# Changing a minibinder against a lysozyme inhibitor

The target is the membrane-bound inhibitor of C-type lysozyme from Aurantimonadaceae.

Target sequence: MRRLYFRRWTPVRCLSVVGAMLVAIGGTPHAHSETVSLDLDGPVDRQSVAYECRASADAQPTSLSVEYLNMPTNNLAILPVEGSPRLFVSTLSASGAKYVSGEWVWWTKGPRGDLYSERRKESSETTVCRVTR

Starting binder: MNELEFFEKNAEELQRRIRERGKGTAEAVARNFFRENGKSFDDFLRKLKEEAEKGRGKELIEKLANVFYEAGVYESYEEALEYVLEEIEEAQ

Here is the predicted structure of the unmutated complex.
């Protein structure tokens, strides 16, 4: 997964030439994304799943794309939380599949996924998601 | 061969694939398995819904629930059946 680069200055090096143009390349700051290589046993099965999510019963639906990386002994999920991609790692669960990333839990059962914070349980609602077509 | 017949003949293989590839991706595994064989899981669910509306298809619904249960997706068969029925009801 990659993000694009920012632009940088290119100073003008030409001297007094008739019609010389100064080129100022202004860039906007961008968050850098990096590719990380993980030395884990493969093969890697990569699957993207699209969900429709509601942050509460009355909320408008939003789209969520989750990328799953499944390996013989490692199972990961990548999904945005609060506007930023987070890496989730599988953990023990009796039913479905539970993934964790810091305070965040992504818990799937068939077509359903629930996203919630362990730190904010009493002050925030679970985002309820379902797989779309 | 239609999606209902395909599933009926290949349910054990689907179960094995879900068990091997991870229960958290069971839905994606099912969709890919059908697609790899020129079938559509969405069409399967829709056709199964149509059969259920005519009072048929109980055996295949129960077989699908059993696939997910035996693959470890759900803690009980009853839970698996509940989710399968919900997914079929939502099928278009």
């Amino acid at each position: 997964m990659r993000r694009l680069y920012f632009r940088r200055w290119t100073p003008v090096r030409c001297l007094s030439v008739v019609g010389a143009m100064l080129v100022a390349i202004g860039g906007t700051p961008h968050a850098h994304s990096e590719t990380v290589s993980l030395d884990l046993d493969g093969p890697v099965d990569r699957q993207s799943v699209a969900y429709e999510c509601r942050a509460s019963a009355d909320a408008q639906p939003t789209s969520l794309s989750v990328e799953y990386l499944n390996m013989p002994t490692n199972n990961l999920a990548i999904l945005p939380v609060e506007g930023s991609p987070r890496l989730f790692v599988s953990t023990l669960s009796a039913s479905g599949a539970k993934y964790v990333s810091g305070e965040w839990v992504w818990w799937t059962k068939g077509p359903r996924g629930d996203l919630y914070s362990e730190r904010r349980k009493e002050s925030s609602e679970t985002t309820v998601c379902r797989v779309t077509r | 061969m239609n999606e209902l017949e395909f599933f009926e003949k290949n349910a054990e293989e689907l179960q094995r694939r879900i068990r091997e590839r991870g229960k958290g991706t069971a839905e994606a595994v099912a969709r890919n398995f059908f697609r790899e064989n020129g079938k559509s899981f969405d069409d399967f669910l829709r056709k199964l819904k149509e059969e259920a509306e005519k009072g048929r298809g109980k055996e295949l619904i129960e077989k699908l629930a059993n696939v997910f249960y035996e693959a470890g997706v759900y803690e009980s068969y009853e839970e698996a059946l509940e989710y399968v029925l919900e997914e079929i009801e939502e099928a278009q």

All structures and binding effects described here are computed predictions, not measurements.

## R21K and E79D

Binder R21 forms a salt bridge with target D45, while binder E79 pairs with target K109 and hydrogen-bonds to S95. What if both are shortened but keep their charges?

Predicted binding is greatly reduced, and no reliable pose emerges. Reach may matter as well as charge. The starting binder remains the reference, the best design so far, on which each step builds.

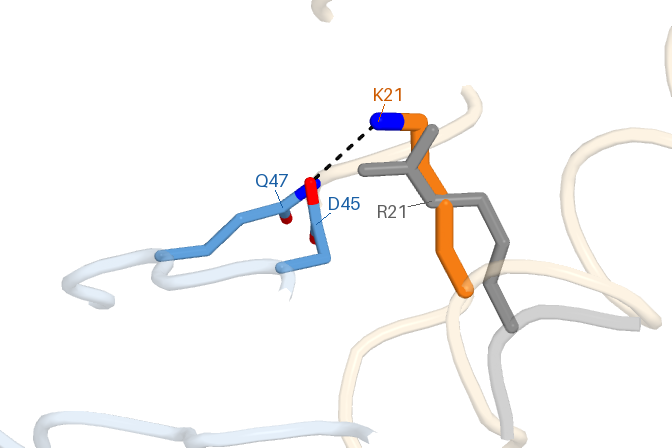
R21K near target D45 and Q47, with the old side chain gray, the new one orange and target residues blue. Each close-up shows one of several predicted models, with close polar atoms joined by dashes; the text counts only contacts that most of the models share.

## E27Q and R31M

In the binder's second helix, E27 rests against target P111 and V131, and R31 grazes V131. How do uncharged replacements fare?

They are predicted to strengthen binding, and this design becomes the reference. Q27 keeps the same partners, while M31 lies against target V131 and R133. Binder R21 and G24 gain backbone hydrogen bonds to target Q47 and T108, respectively. Neutral side chains may better suit this partly nonpolar patch.

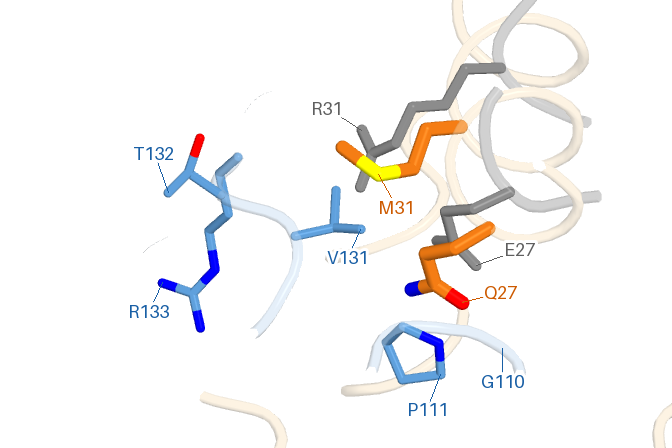
E27Q and R31M with target P111, V131 and R133.

## Y74R and E75R

Binder loop residue Y74 touches target K109 and hydrogen-bonds to the G110 backbone, while binder E75 lies on target A94 and S95. Can arginine serve at both positions?

This binder is far less likely to bind, by the model, and cannot be placed with confidence. Added positive charge near target K109 may be responsible.

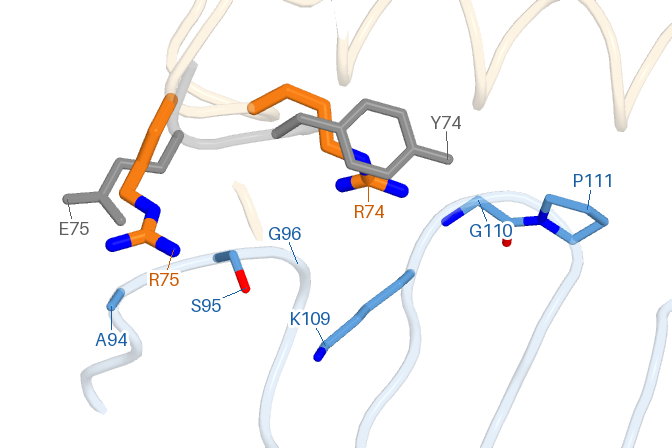
Y74R and E75R with target A94, S95, K109 and G110.

## Q27L and E75Y

Binder Q27 contacts target P111 and V131, and binder E75 contacts target A94 and S95. What do leucine and tyrosine do here?

Together they are predicted to destabilize the complex severely. L27 keeps both partners and Y75 holds target S95, but binder R21 loses target Q47. The local contacts do little to explain so large a drop.

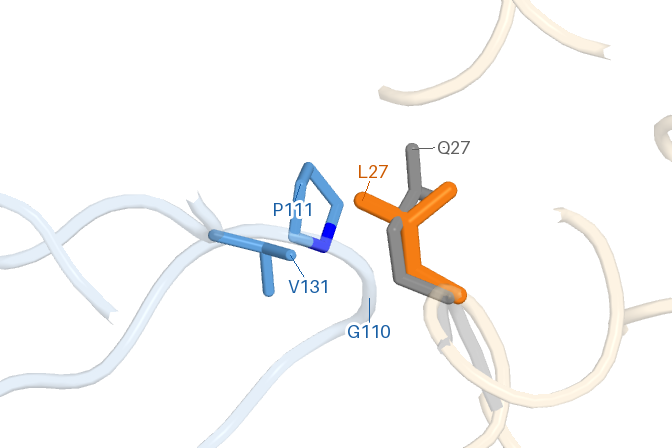
Q27L near target P111 and V131, with the old binder laid onto the new pose.

## Q27K and E87V

Binder Q27 and E87 both touch target P111, and E87 also pairs with target R130. What follows when they become lysine and valine?

Predicted binding is sharply reduced, with no dependable pose. Both changes make the binder more positive, which probably suits this arginine-rich region poorly.

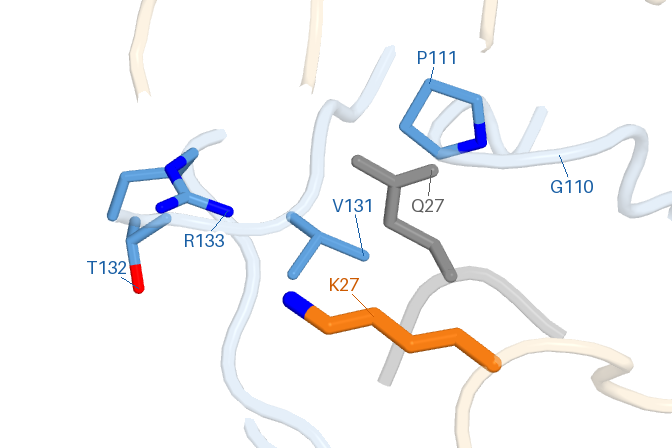
Q27K with target P111, V131 and R133.

## Y74W and E86H

Binder Y74 meets target K109 and G110, whereas binder E86 has no lasting contact. What about tryptophan and histidine?

The step is predicted to weaken binding greatly. W74 touches target S95 and K109 without the G110 hydrogen bond, and H86 stays unengaged. Binder E90 also loses its salt bridge to target R130. The larger ring may shift the fit, though neither change is tested alone.

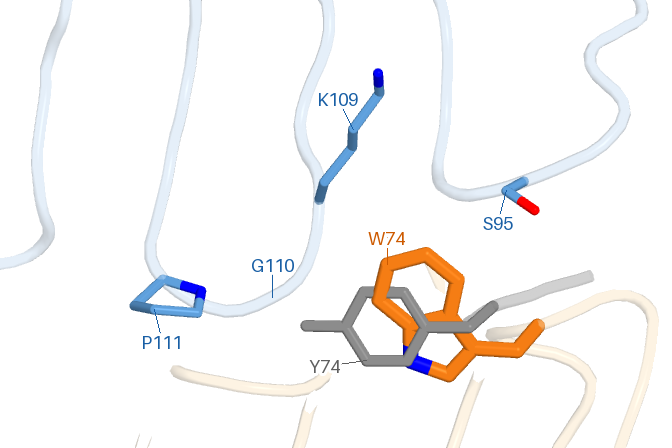
Y74W with target S95, K109 and G110.

## Q27A and E75I

Binder Q27 sits on target P111 and V131, and binder E75 makes a backbone hydrogen bond to target S95. How do alanine and isoleucine compare?

By the model, binding becomes much less likely. A27 retains its partners, but I75 leaves target A94 and S95 for K109, and binder G24 and T25 lose hydrogen bonds. A branched side chain may distort the loop.

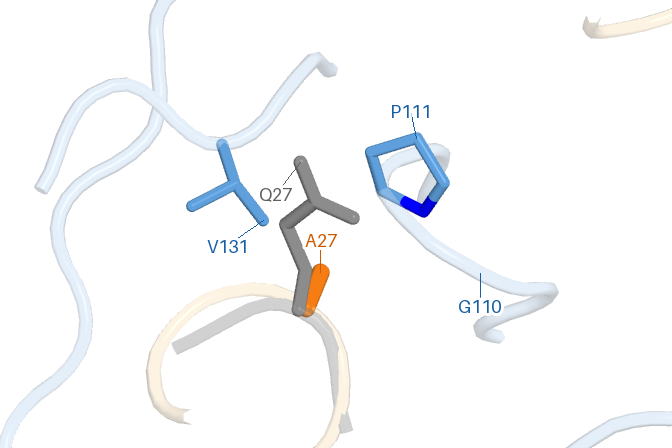
Q27A with target G110, P111 and V131.

## E87R

Binder E87 touches target P111 and forms a salt bridge with R130. What does reversing its charge do?

This change alone is predicted to destabilize the complex greatly, leaving no trustworthy pose. Repulsion from target R130 is the likely reason.

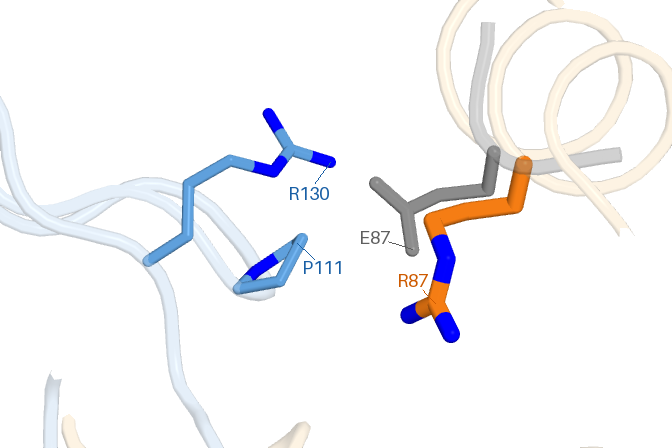
E87R with target P111 and R130.

## E75Y

Binder E75 lies along target A94 and S95. What happens when tyrosine is the only change?

Predicted binding is improved, and Y75 joins the reference. It keeps the same partners and the backbone hydrogen bond to target S95, although binder Y83 loses target K109. The ring may cover these small residues better. The result also implicates Q27L in the earlier loss with Y75.

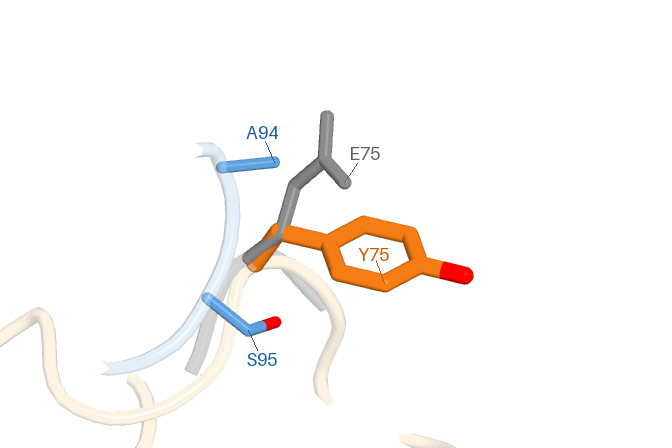
E75Y with target A94 and S95.

## M31Q and D42V

Binder M31 leans on target R133, which binder D42 only brushes. What comes of glutamine and valine?

Predicted binding is essentially unchanged, so the reference stays. Q31 hydrogen-bonds to the backbone of target T132, and V42 settles against target R133. These gains may simply offset the lost methionine contact.

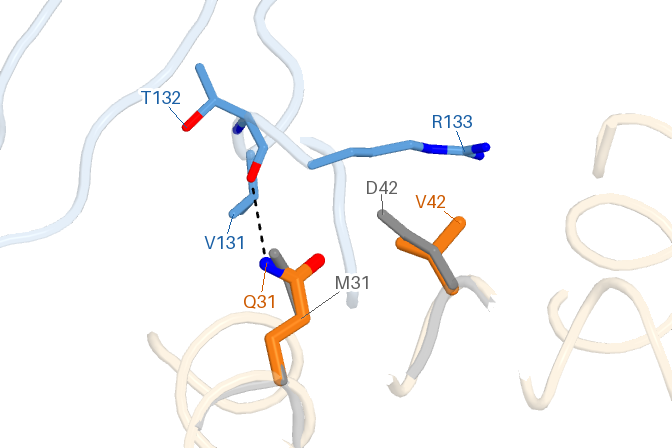
M31Q and D42V with target V131, T132 and R133.

## K23R and E79R

Binder K23 lies across target G96 and A97, hydrogen-bonding to the G96 backbone, and binder E79 bonds to target S95. Can arginines take over?

They are predicted to weaken binding drastically, and the binder's placement becomes uncertain. R23 may fit the target loop poorly, or R79 may repel target K109.

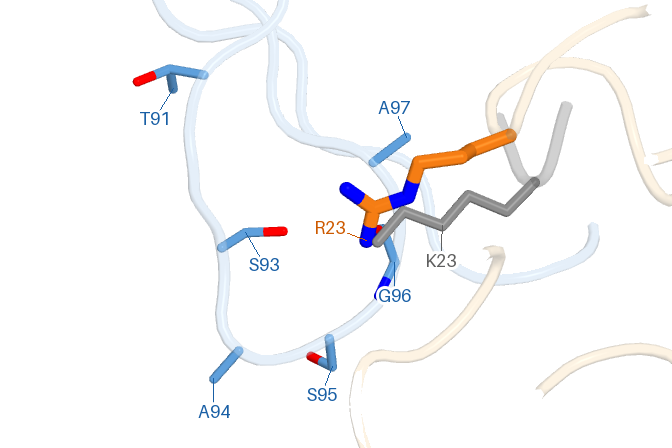
K23R with target S95, G96 and A97.

## E79Y

Binder E79 hydrogen-bonds to target S95. Does tyrosine, which can also form hydrogen bonds, suit this site?

The variant is much less likely to bind, by the model, and has no convincing pose. The ring may be too bulky, and it removes a negative charge near target K109.

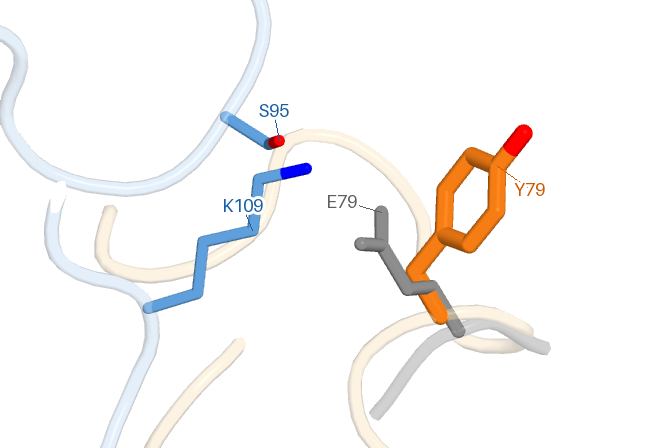
E79Y with target S95 and K109.

## E90G

Near the binder's end, E90 forms a salt bridge with target R130. What if that side chain is removed?

Predicted binding is about the same, and the reference keeps E90. G90 makes no persistent contact, so the bridge appears dispensable, perhaps because binder E87 also pairs with target R130.

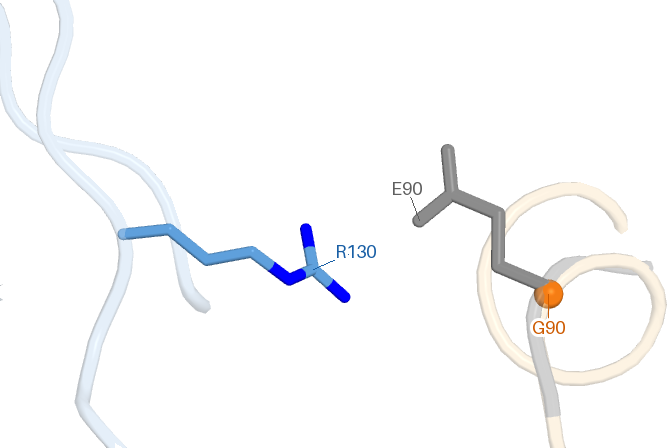
E90G with target R130.

## Y75W and E90D

Binder Y75 covers target A94 and S95, while binder E90 reaches target R130. How do a larger ring and a shorter acid fare?

The pair is predicted to destabilize the complex markedly. W75 shifts onto target L92, S93 and A94, giving up the S95 hydrogen bond, while D90 disengages and binder G24 loses target T108. Since glycine is tolerated at 90, tryptophan is the likelier cause, though it is not isolated.

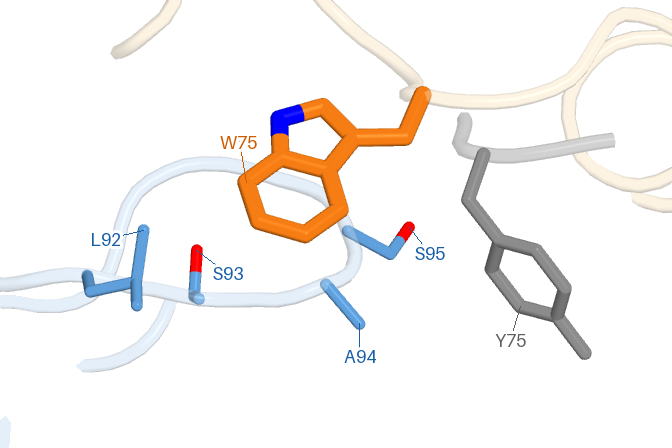
Y75W with target L92, S93, A94 and S95.

## V73L and Y83Q

Binder V73 shares a backbone hydrogen bond with target G96, and binder Y83 rests on target P111. What do leucine and glutamine bring?

Predicted binding is greatly reduced. L73 preserves the backbone bond, but Q83 makes no stable contact, and binder G24, T25 and Y74 lose target T108, V49 and K109, respectively. Either change may loosen the wider interface.

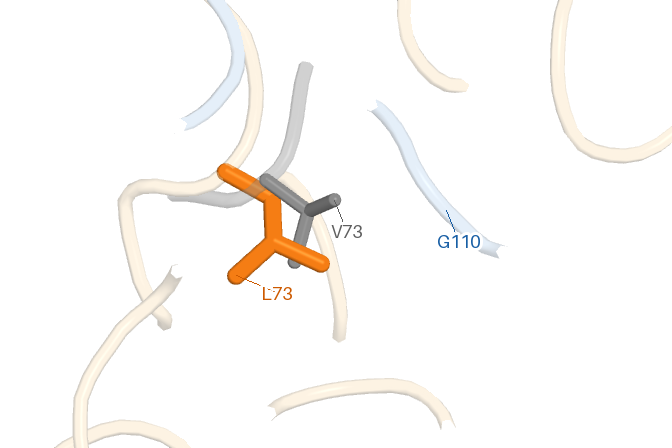
V73L with target G110.

## K23A and Y75E

Binder K23 holds target G96 and A97, next to binder Y75 on target A94 and S95. What if the lysine is trimmed and glutamate returns to 75?

The model finds this design far less likely to bind and gives it no firm pose. The step undoes an earlier gain and probably also removes lysine's grip on the same target loop.

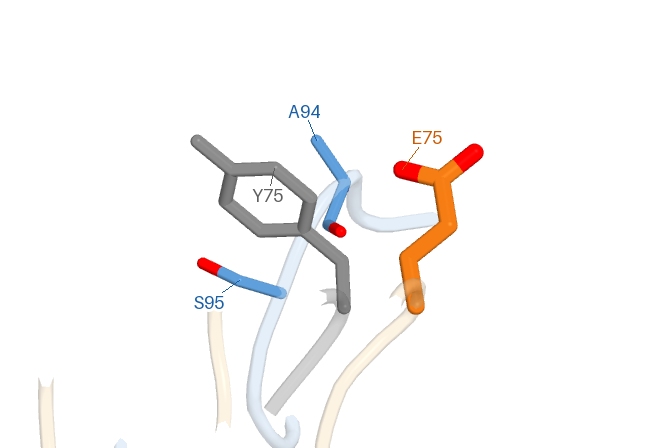
Y75E with target A94 and S95.

## K23E and E90K

Binder K23 bonds to the backbone of target G96, and binder E90 pairs with target R130. Can their charges be swapped?

The swap is predicted to weaken binding severely, with no reliable placement. Glutamate cannot donate lysine's hydrogen bond, and K90 may repel target R130, so both could contribute.

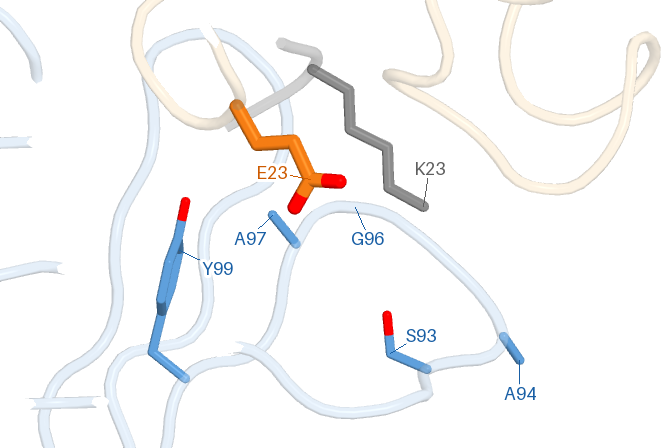
K23E with target G96, A97 and Y99.

## L45M and E87Q

Binder L45 has no regular target contact, while binder E87 meets target P111 and R130. What is the effect of methionine and glutamine?

They are predicted to stabilize the complex, and both enter the reference. Q87 stays on target P111 but gives up the R130 salt bridge, which binder E86 takes over. Binder E79 gains a salt bridge to target K109, and binder Y83 regains contact with that lysine. This rearrangement may explain the gain, though neither change can be credited alone.

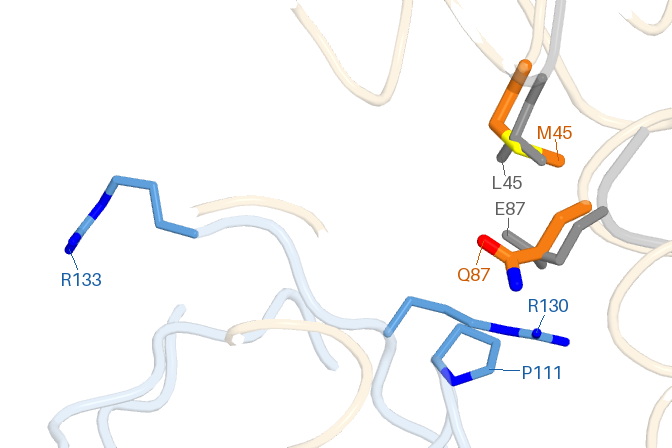
E87Q and L45M with target P111, R130 and R133.

## A28S and E86M

Binder A28 touches target V49, and binder E86 now pairs with target R130. How do serine and methionine compare?

Predicted binding is improved, making this the new reference. S28 still touches target V49, while M86 only skims target P111 and R130. With a salt bridge lost, the contacts do not explain the improvement.

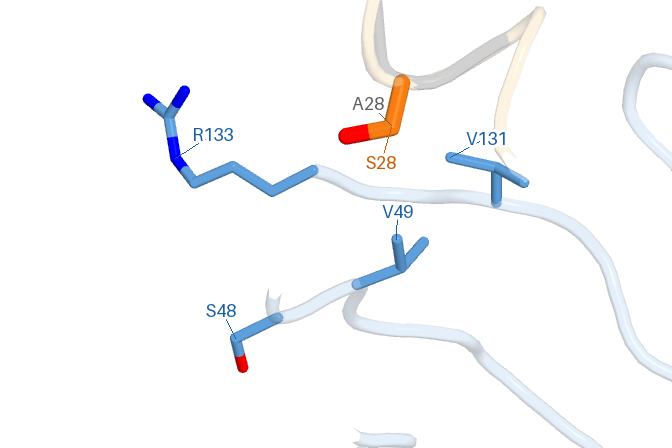
A28S with target S48, V49 and V131.

## The final design

The best design overall carries E27Q, A28S, R31M, L45M, E75Y, E86M and E87Q. By the model, it is far more likely to bind than the starting binder, and its interface is predicted with confidence.

Final binder: MNELEFFEKNAEELQRRIRERGKGTAQSVAMNFFRENGKSFDDFMRKLKEEAEKGRGKELIEKLANVFYEAGVYYSYEEALEYVLMQIEEAQ

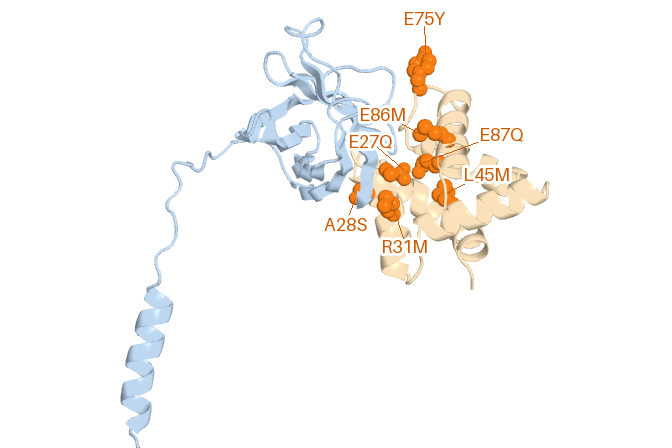
The whole final complex, with the target pale blue, the binder pale orange and side chains that differ from the start as orange spheres.

## What does this target want from a binder?

The predictions favor a close hold on the target loop from A94 to A97. The binder supplies it through lysine at 23, the backbone at 73, tyrosine at 75 and glutamate at 79. Binder E79 also pairs with target K109, against which the tyrosines at 74 and 83 lie. On the target's strands, binder R21, G24 and T25 provide polar contacts with D45, Q47, N70 and T108.

Around target P111 and V131, the predictions favor uncharged binder side chains, with glutamine at 27 and 87 and methionine at 31, although each arrives in a paired change. Individual salt bridges to target R130 appear expendable.

The predictions disfavor added positive charge facing target K109 or R130, most clearly arginine at binder position 87. They also argue against tyrosine at 79 and leucine at 27. Tryptophan at 74 or 75 and replacements for binder R21, K23 or Y83 look risky too, though that evidence comes only from paired changes.